The target is an EthD domain-containing protein from Pleosporineae.

Target sequence, possibly a single domain of the protein: MTISVIILYTRRADISPAEFRRYIEEVHVPIQKSVMGEYFPLSFSRKYVSRVDSGAGDRLGAPYASRKHGDPASPVVLVGSPDQLGWDMMGEMIFRDELHLQQCYAAINSLKGQQMKDDEENFSETHQLKVVLMSESTAA

Starting minibinder sequence: SEEYAQAFRDQAEIEDEADELEERVPSMTREELEELKRELEEKAKDAGENEKRRYGELLRVVKRGLRRLEAEAQ

Here is the predicted structure of the unmutated complex.
């Protein structure tokens, strides 16, 4: 039975959403691959919160996401307050089993893995980092 | 396995120490943070792997604290 783990990064206030995404995809993910090596997840999907300046909020009629009134870098939140979201990227990592997850975690926390943790300081508020083990998925 | 489970527990202890430091950082002056940074950097030079990982976690906390103070000064 595969294991799903969610990682949530919060963007540093001093970088734009576009740079946050570019940095993760072009710089950080290659470091993650190098550090994790053979223990890299079977898959690692990454989803980035849509921003007001994309226009999606206006097209959907979302009250807090109008380009006319909002900070262009604010998240498009359909229900709830943008202030309460707390993260800017949701990643889902899929592992073969618990051993694979444990092996990956050990690689991340090894001496070699320190470079990955140092690199996280370049794009994220690491004190807000969340890594969460998910229960078995269900579907509608 | 048990060796990997021990690695989880070892890292959790380091992270607990880092969390305690993170709680103290808002009350520390720039001078205190710079001194702690220098101390941790010096200790890390000769440390074994486990201690290097520990000092790495603590250094990241201190550096975030210094970054916050710099941002507040602007």
């Amino acid at each position: 039975m595969t294991i799903s783990v969610i990682i949530l990064y919060t963007r540093r206030a001093d970088i734009s959403p576009a740079e946050f995404r570019r940095y993760i995809e072009e710089v950080h993910v290659p470091i993650q691959k190098s550090v994790m090596g053979e223990y890299f997840p079977l898959s690692f999907s990454r989803k980035y919160v849509s921003r007001v300046d994309s226009g999606a909020g206006d097209r959907l009629g979302a009250p807090y996401a109008s380009r006319k009134h909002g900070d262009p870098a604010s998240p498009v939140v359909l229900v709830g307050s943008p202030d309460q979201l707390g993260w800017d990227m949701m990643g889902e990592m899929i592992f073969r089993d618990e051993l694979h997850l444990q092996q990956c975690y050990a690689a991340i926390n090894s001496l070699k893995g320190q470079q990955m943790k140092d690199d996280e300081e370049n794009f994220s508020e690491t004190h807000q980092l969340k890594v969460v083990l998910m229960s078995e998925s269900t579907a509608a | 396995s048990e060796e990997y489970a021990q690695a989880f527990r070892d890292q959790a202890e380091i992270e607990d120490e880092a969390d305690e430091l993170e709680e103290r950082v808002p009350s520390m002056t720039r001078e205190e943070l710079e001194e702690l940074k220098r101390e941790l950097e010096e200790k890390a030079k000769d440390a074994g792997e486990n201690e290097k990982r520990r000092y790495g976690e603590l250094l990241r906390v201190v550096k975030r604290g210094l970054r916050r103070l710099e941002a507040e000064a602007q």

All structures and outcomes described here are computed predictions, and none has been verified by experiment.

## Mutant 1: E22D+R60K

E22D+R60K ranks far worse than the starting design, which remains the template, the design on which the next mutant is built. In the template, Arg60 on binder helix 3 forms a salt bridge with target Asp118, hydrogen-bonds to Gln114 and lies against Lys117 and Glu121. Binder Glu22, on helix 1, only grazes target His127. The mutant cannot be placed reliably on the target. The loss of the well-connected arginine is the likelier cause, although the pair does not separate the two effects.

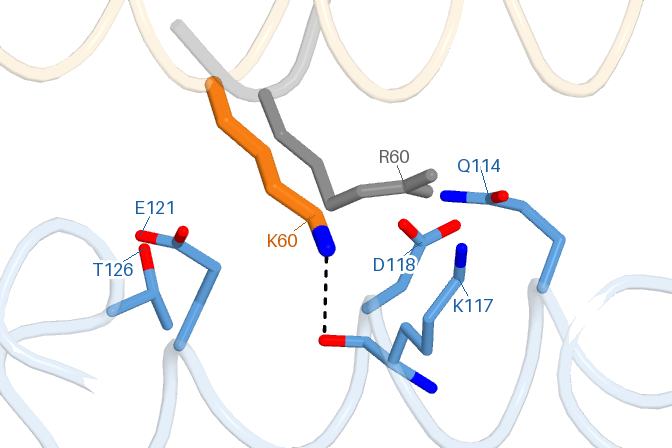
Binder substitution R60K, with the old side chain in gray, the new one in orange, and target Gln114, Lys117, Asp118, Glu121 and Thr126 in blue. Each close-up shows one of several predicted models, with close polar atoms joined by dashes; a bond that most other predictions lack is treated as absent in the text.

## Mutant 2: G56A

G56A is favored by the calculation and becomes the template. Gly56, on binder helix 3, hardly reaches target Gln114, whereas alanine rests against it. The added methyl group probably fills a small gap, and alanine's greater helix propensity may also steady this part of the binder.

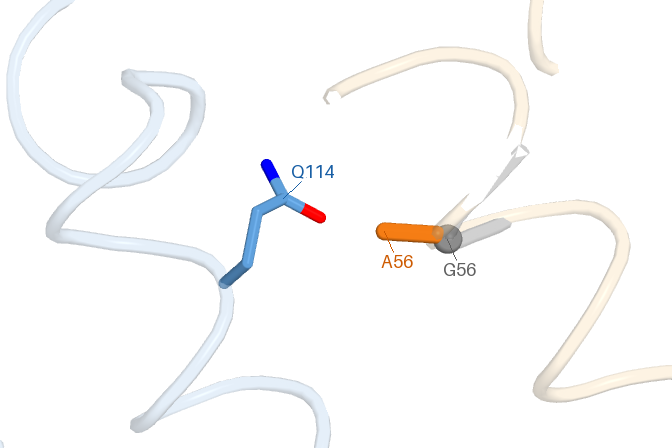
G56A beside target Gln114.

## Mutant 3: F8H+Q11R

F8H+Q11R is a much poorer predicted binder than the template. On binder helix 1, Phe8 lies against target Gln102 and Tyr105, while Gln11 contacts Tyr105 and hydrogen-bonds to Asn109. With both replaced, no dependable binding arrangement emerges. A smaller, more polar ring and a long, charged side chain may suit the surface around target Tyr105 poorly, but neither can be blamed individually.

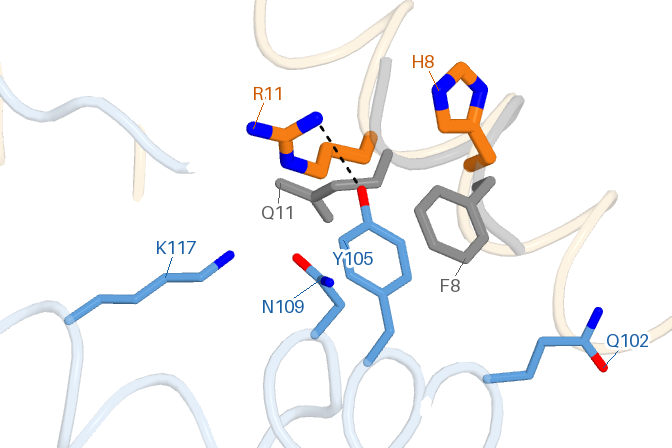
F8H and Q11R with target Gln102, Tyr105, Asn109 and Lys117.

## Mutant 4: Q11H+K52I

Q11H+K52I ranks lower than the template. Binder His11 keeps the glutamine's contacts with target Tyr105 and Asn109 and adds a hydrogen bond to Lys117. On binder helix 3, Ile52 touches target Leu111, as the lysine did. These contacts do not explain the decline, and they show that an extra hydrogen bond need not improve a design.

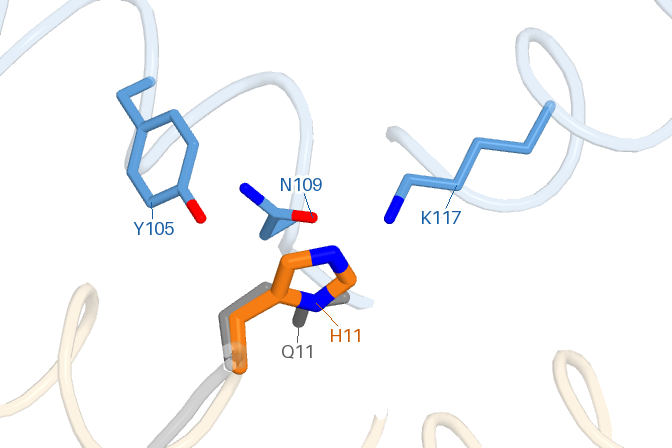
Q11H near target Tyr105, Asn109 and Lys117.

## Mutant 5: R60Q

R60Q is strongly disfavored by the calculation. The binder no longer has a well-defined position on the target, and here a single substitution is responsible. Glutamine can form hydrogen bonds, but it is shorter than arginine and neutral. The result suggests that arginine's reach and its salt bridge with target Asp118 help anchor the interface.

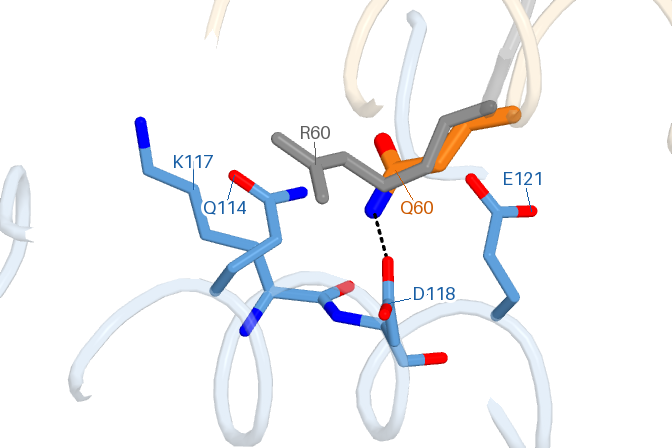
R60Q among target Gln114, Lys117, Asp118 and Glu121.

## Mutant 6: E57R

E57R is predicted to weaken binding. Glu57, on binder helix 3, forms a salt bridge with target Lys117, whereas arginine merely brushes target Gln114. Elsewhere, binder Gln11 loses its hydrogen bond to target Asn109, and binder Arg64 its packing against target Glu121. The charge reversal probably costs the binder a useful attraction and unsettles other contacts.

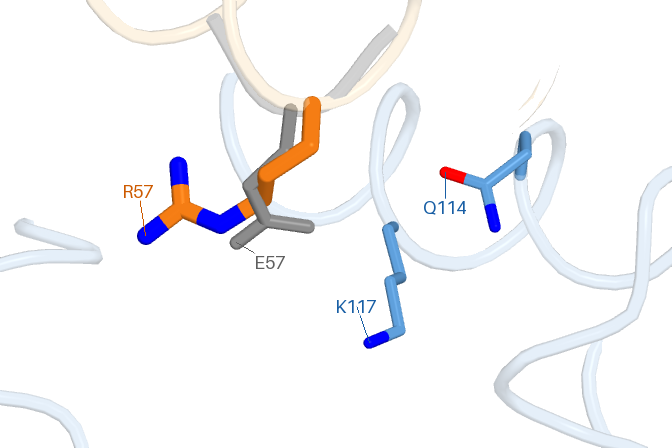
E57R with target Gln114 and Lys117.

## Mutant 7: A7F+E22H

A7F+E22H ranks higher, and both substitutions join G56A in the template. The two sit toward opposite ends of binder helix 1. Ala7 scarcely meets target Tyr105, but Phe7 lies against target Ala106 and Asn109. His22 likewise turns a marginal contact with target His127 into close packing. Binder Phe8 also gains contact with target Ala106, while binder Arg64 stops packing against target Glu121. Both rings plausibly help by covering underused surface, though their separate contributions are unknown.

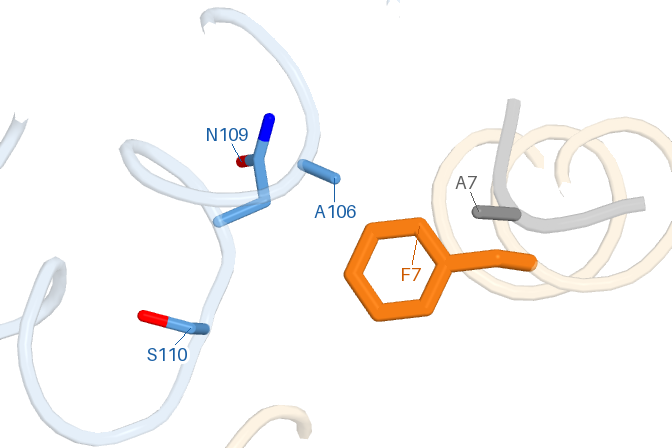
A7F beside target Ala106, Asn109 and Ser110.

## Mutant 8: Q11Y+A56E

With Q11Y+A56E, the design ranks far lower. Binder Tyr11 retains the packing and hydrogen bond with target Asn109 and gains a hydrogen bond to Lys117. Binder Glu56 still touches target Gln114, but brings a negative charge near target Asp118. Repulsion from this aspartate, the partner of binder Arg60, is a reasonable explanation, although the bulky tyrosine may contribute.

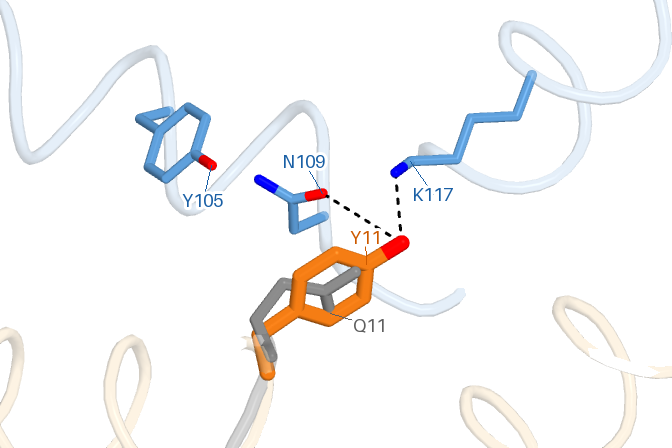
Q11Y with target Tyr105, Asn109 and Lys117.

## Mutant 9: F8Q+Q11F

F8Q+Q11F is predicted to weaken binding greatly. Binder Phe8 spans target Gln102, Tyr105 and Ala106, of which glutamine keeps only Tyr105. Binder Phe11 rests on target Asn109 but cannot hydrogen-bond to it. The losses spread: binder Tyr4 leaves target Gln103 and Ala106, and binder Glu57 loses its salt bridge with target Lys117. The ring and the amide apparently do different jobs and cannot trade places.

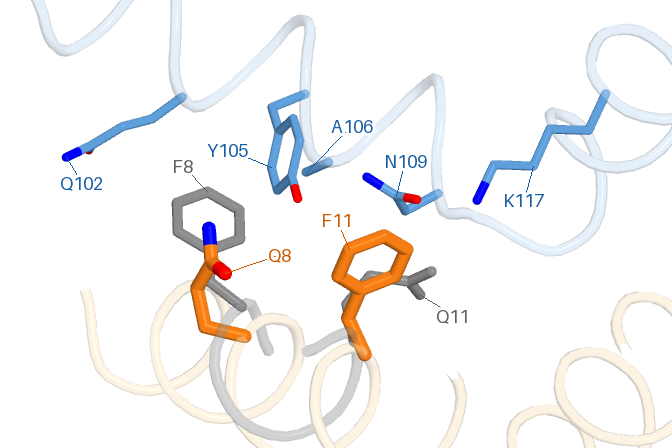
F8Q and Q11F near target Gln102, Tyr105, Ala106, Asn109 and Lys117.

## Mutant 10: N50V

N50V gives a better predicted binder and is carried into the template. Neither asparagine nor valine at this site on binder helix 3 makes a lasting contact with the target, so the contacts leave the gain unexplained. An effect on the binder's own fold is possible.

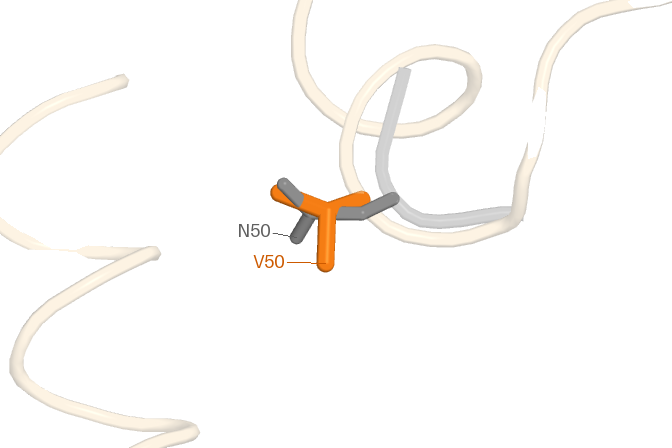
N50V in the binder, with no target residue close enough to draw.

## Mutant 11: D46T

D46T ranks about level with the template and is not kept. Position 46 lies on binder helix 2, where neither side chain steadily engages the target. This probably explains why removing the charge matters little.

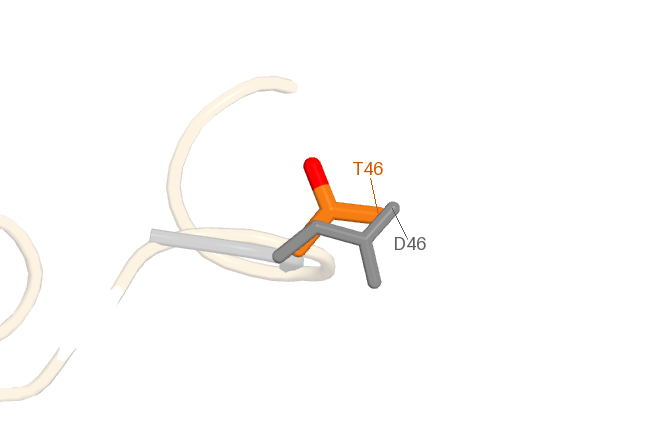
D46T in the binder, with no target residue within drawing range.

## Mutant 12: Y4W

The calculation disfavors Y4W. Tyr4, near the start of binder helix 1, lies across target Gln102, Gln103 and Ala106. Tryptophan keeps the latter two contacts but loses Gln102. Its larger double ring seems to fit this stretch of target helix less well, so more aromatic surface does not guarantee more contact.

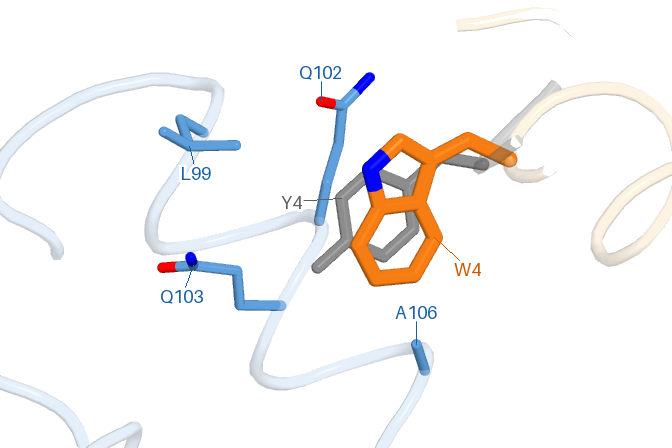
Y4W with target Leu99, Gln102, Gln103 and Ala106.

## Mutant 13: K52F+R60K

K52F+R60K ranks far worse than the template. The substitutions alter both the contact of binder Lys52 with target Leu111 and the network of binder Arg60 around target Asp118, and no trustworthy complex results. The earlier mutants at position 60 cast suspicion on R60K, leaving the effect of the phenylalanine unknown.

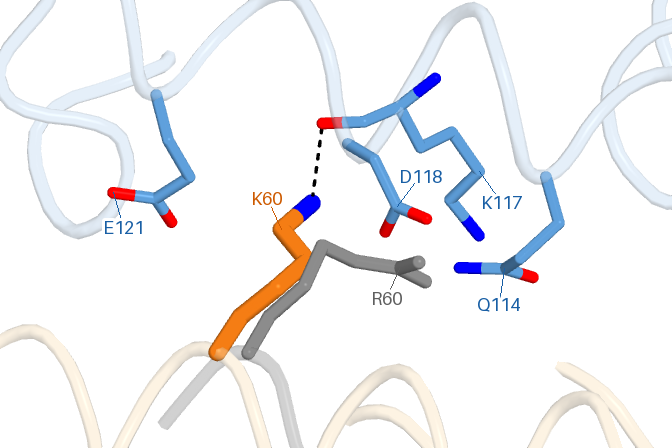
R60K facing target Gln114, Lys117, Asp118 and Glu121.

## Mutant 14: R54K

R54K leaves the ranking essentially unchanged, and the template keeps its arginine. Although position 54 is on binder helix 3, neither residue there holds a contact with the target. Away from the interface, this exchange of positive side chains appears to be tolerated.

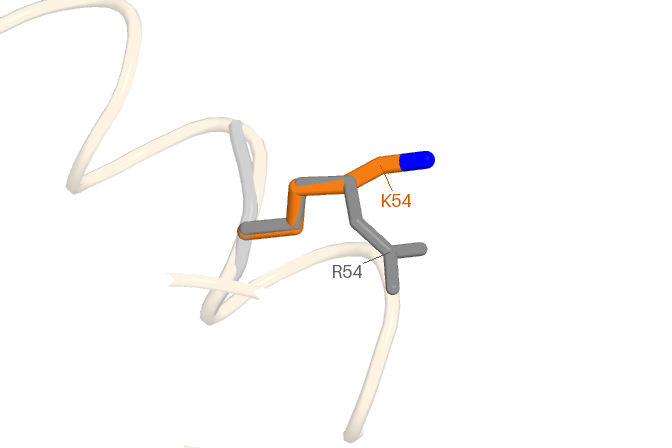
R54K in the binder, with no target residue near enough to show.

## Mutant 15: E49F+R60E

E49F+R60E is a far poorer predicted binder. In the template, Glu49 on binder helix 3 touches target Leu111, but the mutant's placement is too uncertain to assign new contacts. Glutamate at binder position 60 would replace a salt bridge with likely repulsion from target Asp118 and Glu121. That could account for the result, and E49F cannot be judged separately.

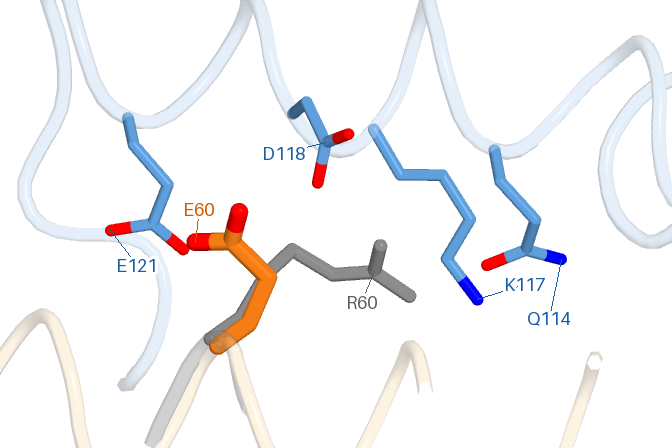
R60E laid onto the earlier design's pose, with target Gln114, Lys117, Asp118 and Glu121.

## Mutant 16: A44S

The calculation is largely indifferent to A44S, and the template stays as it is. Neither alanine nor serine at this site on binder helix 2 has a persistent target contact, so the added hydroxyl appears to offer the interface nothing.

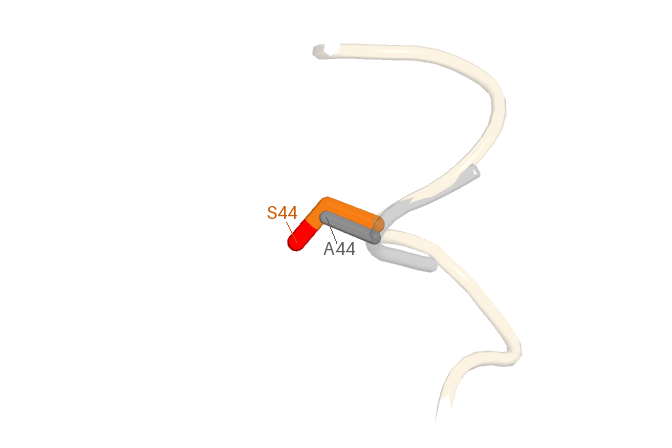
A44S in the binder, too far from the target for any target residue to be drawn.

## Mutant 17: E57P

E57P ranks much lower than the template. Proline gives up the salt bridge with target Lys117 and only skims Gln114. Binder Glu15 now pairs with that lysine, and binder Arg53 contacts target Ser110, but these gains do not compensate. Proline lacks a backbone NH and probably also distorts helix 3, which would explain a larger penalty than that of E57R.

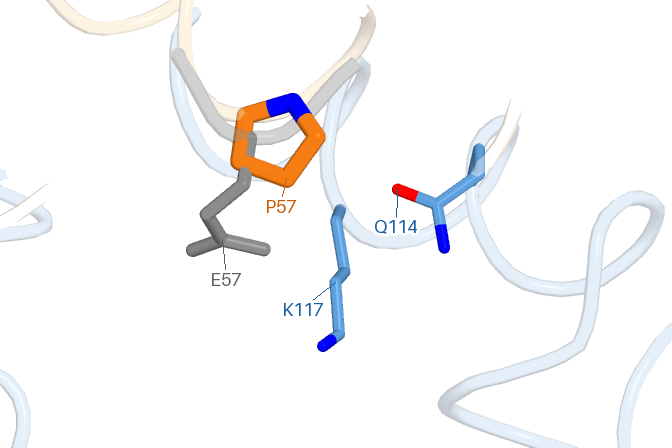
E57P near target Gln114 and Lys117.

## Mutant 18: R60K

R60K alone is predicted to weaken binding severely. The contacts of binder Arg60 with target Gln114, Lys117, Asp118 and Glu121 give way to a complex that cannot be modelled with confidence. Positive charge is therefore not enough. Arginine's flat guanidinium group probably serves several partners at once in a way that lysine's single amino group cannot.

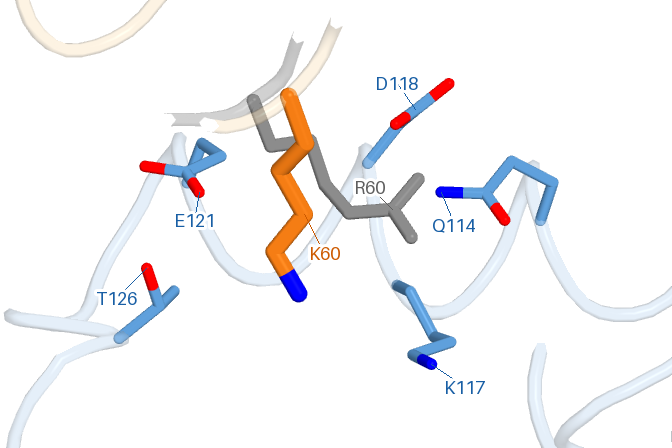
R60K with target Gln114, Lys117, Asp118, Glu121 and Thr126.

## Mutant 19: E49A+R60Q

E49A+R60Q is heavily disfavored by the calculation. Binder Ala49 loses the contact with target Leu111. Binder Gln60 hydrogen-bonds to target Gln114, Glu121 and the backbone of Lys117, and binder Glu15 gains a salt bridge with that lysine, yet the bridge to target Asp118 is gone. In keeping with R60Q alone, neutral hydrogen bonds seem a poor replacement for it, though E49A may add to the loss.

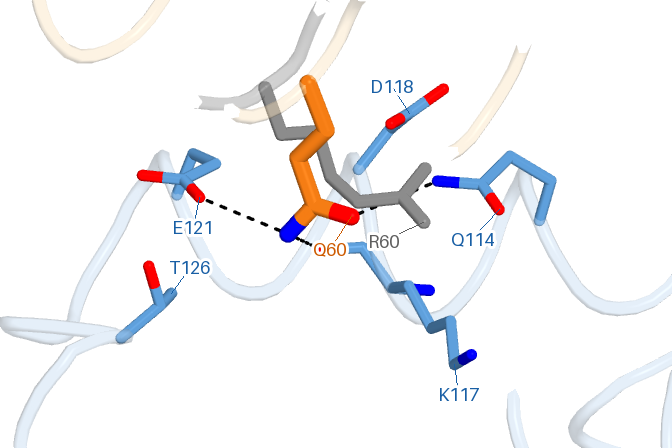
R60Q beside target Gln114, Lys117, Asp118, Glu121 and Thr126.

## The final design and what the target favors

The best design overall carries A7F+E22H+N50V+G56A. It ranks far better than the starting design, and its interface is predicted with confidence.

Final sequence: SEEYAQFFRDQAEIEDEADELHERVPSMTREELEELKRELEEKAKDAGEVEKRRYAELLRVVKRGLRRLEAEAQ

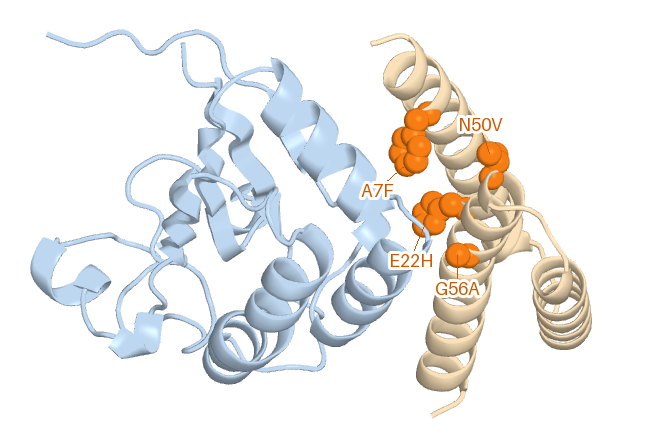
The whole final complex, with the target in pale blue, the binder in pale orange and the side chains that differ from the start as orange spheres.

The clearest preference in the predictions is for arginine at binder position 60, facing target Gln114, Asp118 and Glu121. Nearby on helix 3, they favor glutamate at 57 to pair with target Lys117 and a small alanine at 56 against target Gln114. Binder Arg64 and Arg67 form salt bridges with target Glu121, and binder Arg53 hydrogen-bonds to the backbone of target Asn109, though these three are untested by substitution. Binder Glu49 and Lys52 cover target Leu111, but neither is varied alone.

On helix 1, the predictions favor aromatic side chains over the target surface from Gln102 to Asn109: tyrosine at binder position 4 and phenylalanine at 7 and 8. Binder Gln11 supplies a hydrogen bond to target Asn109, and binder His22 rests against target His127. The evidence for positions 7, 8, 11 and 22 comes only from paired substitutions. Valine is also favored at binder position 50, without any steady target contact.

The calculations argue against replacing binder Arg60, even with lysine, against arginine or proline at 57, and against tryptophan at 4. More tentatively, they disfavor a negative charge at 56, polar replacements for Phe8 and bulkier replacements for Gln11.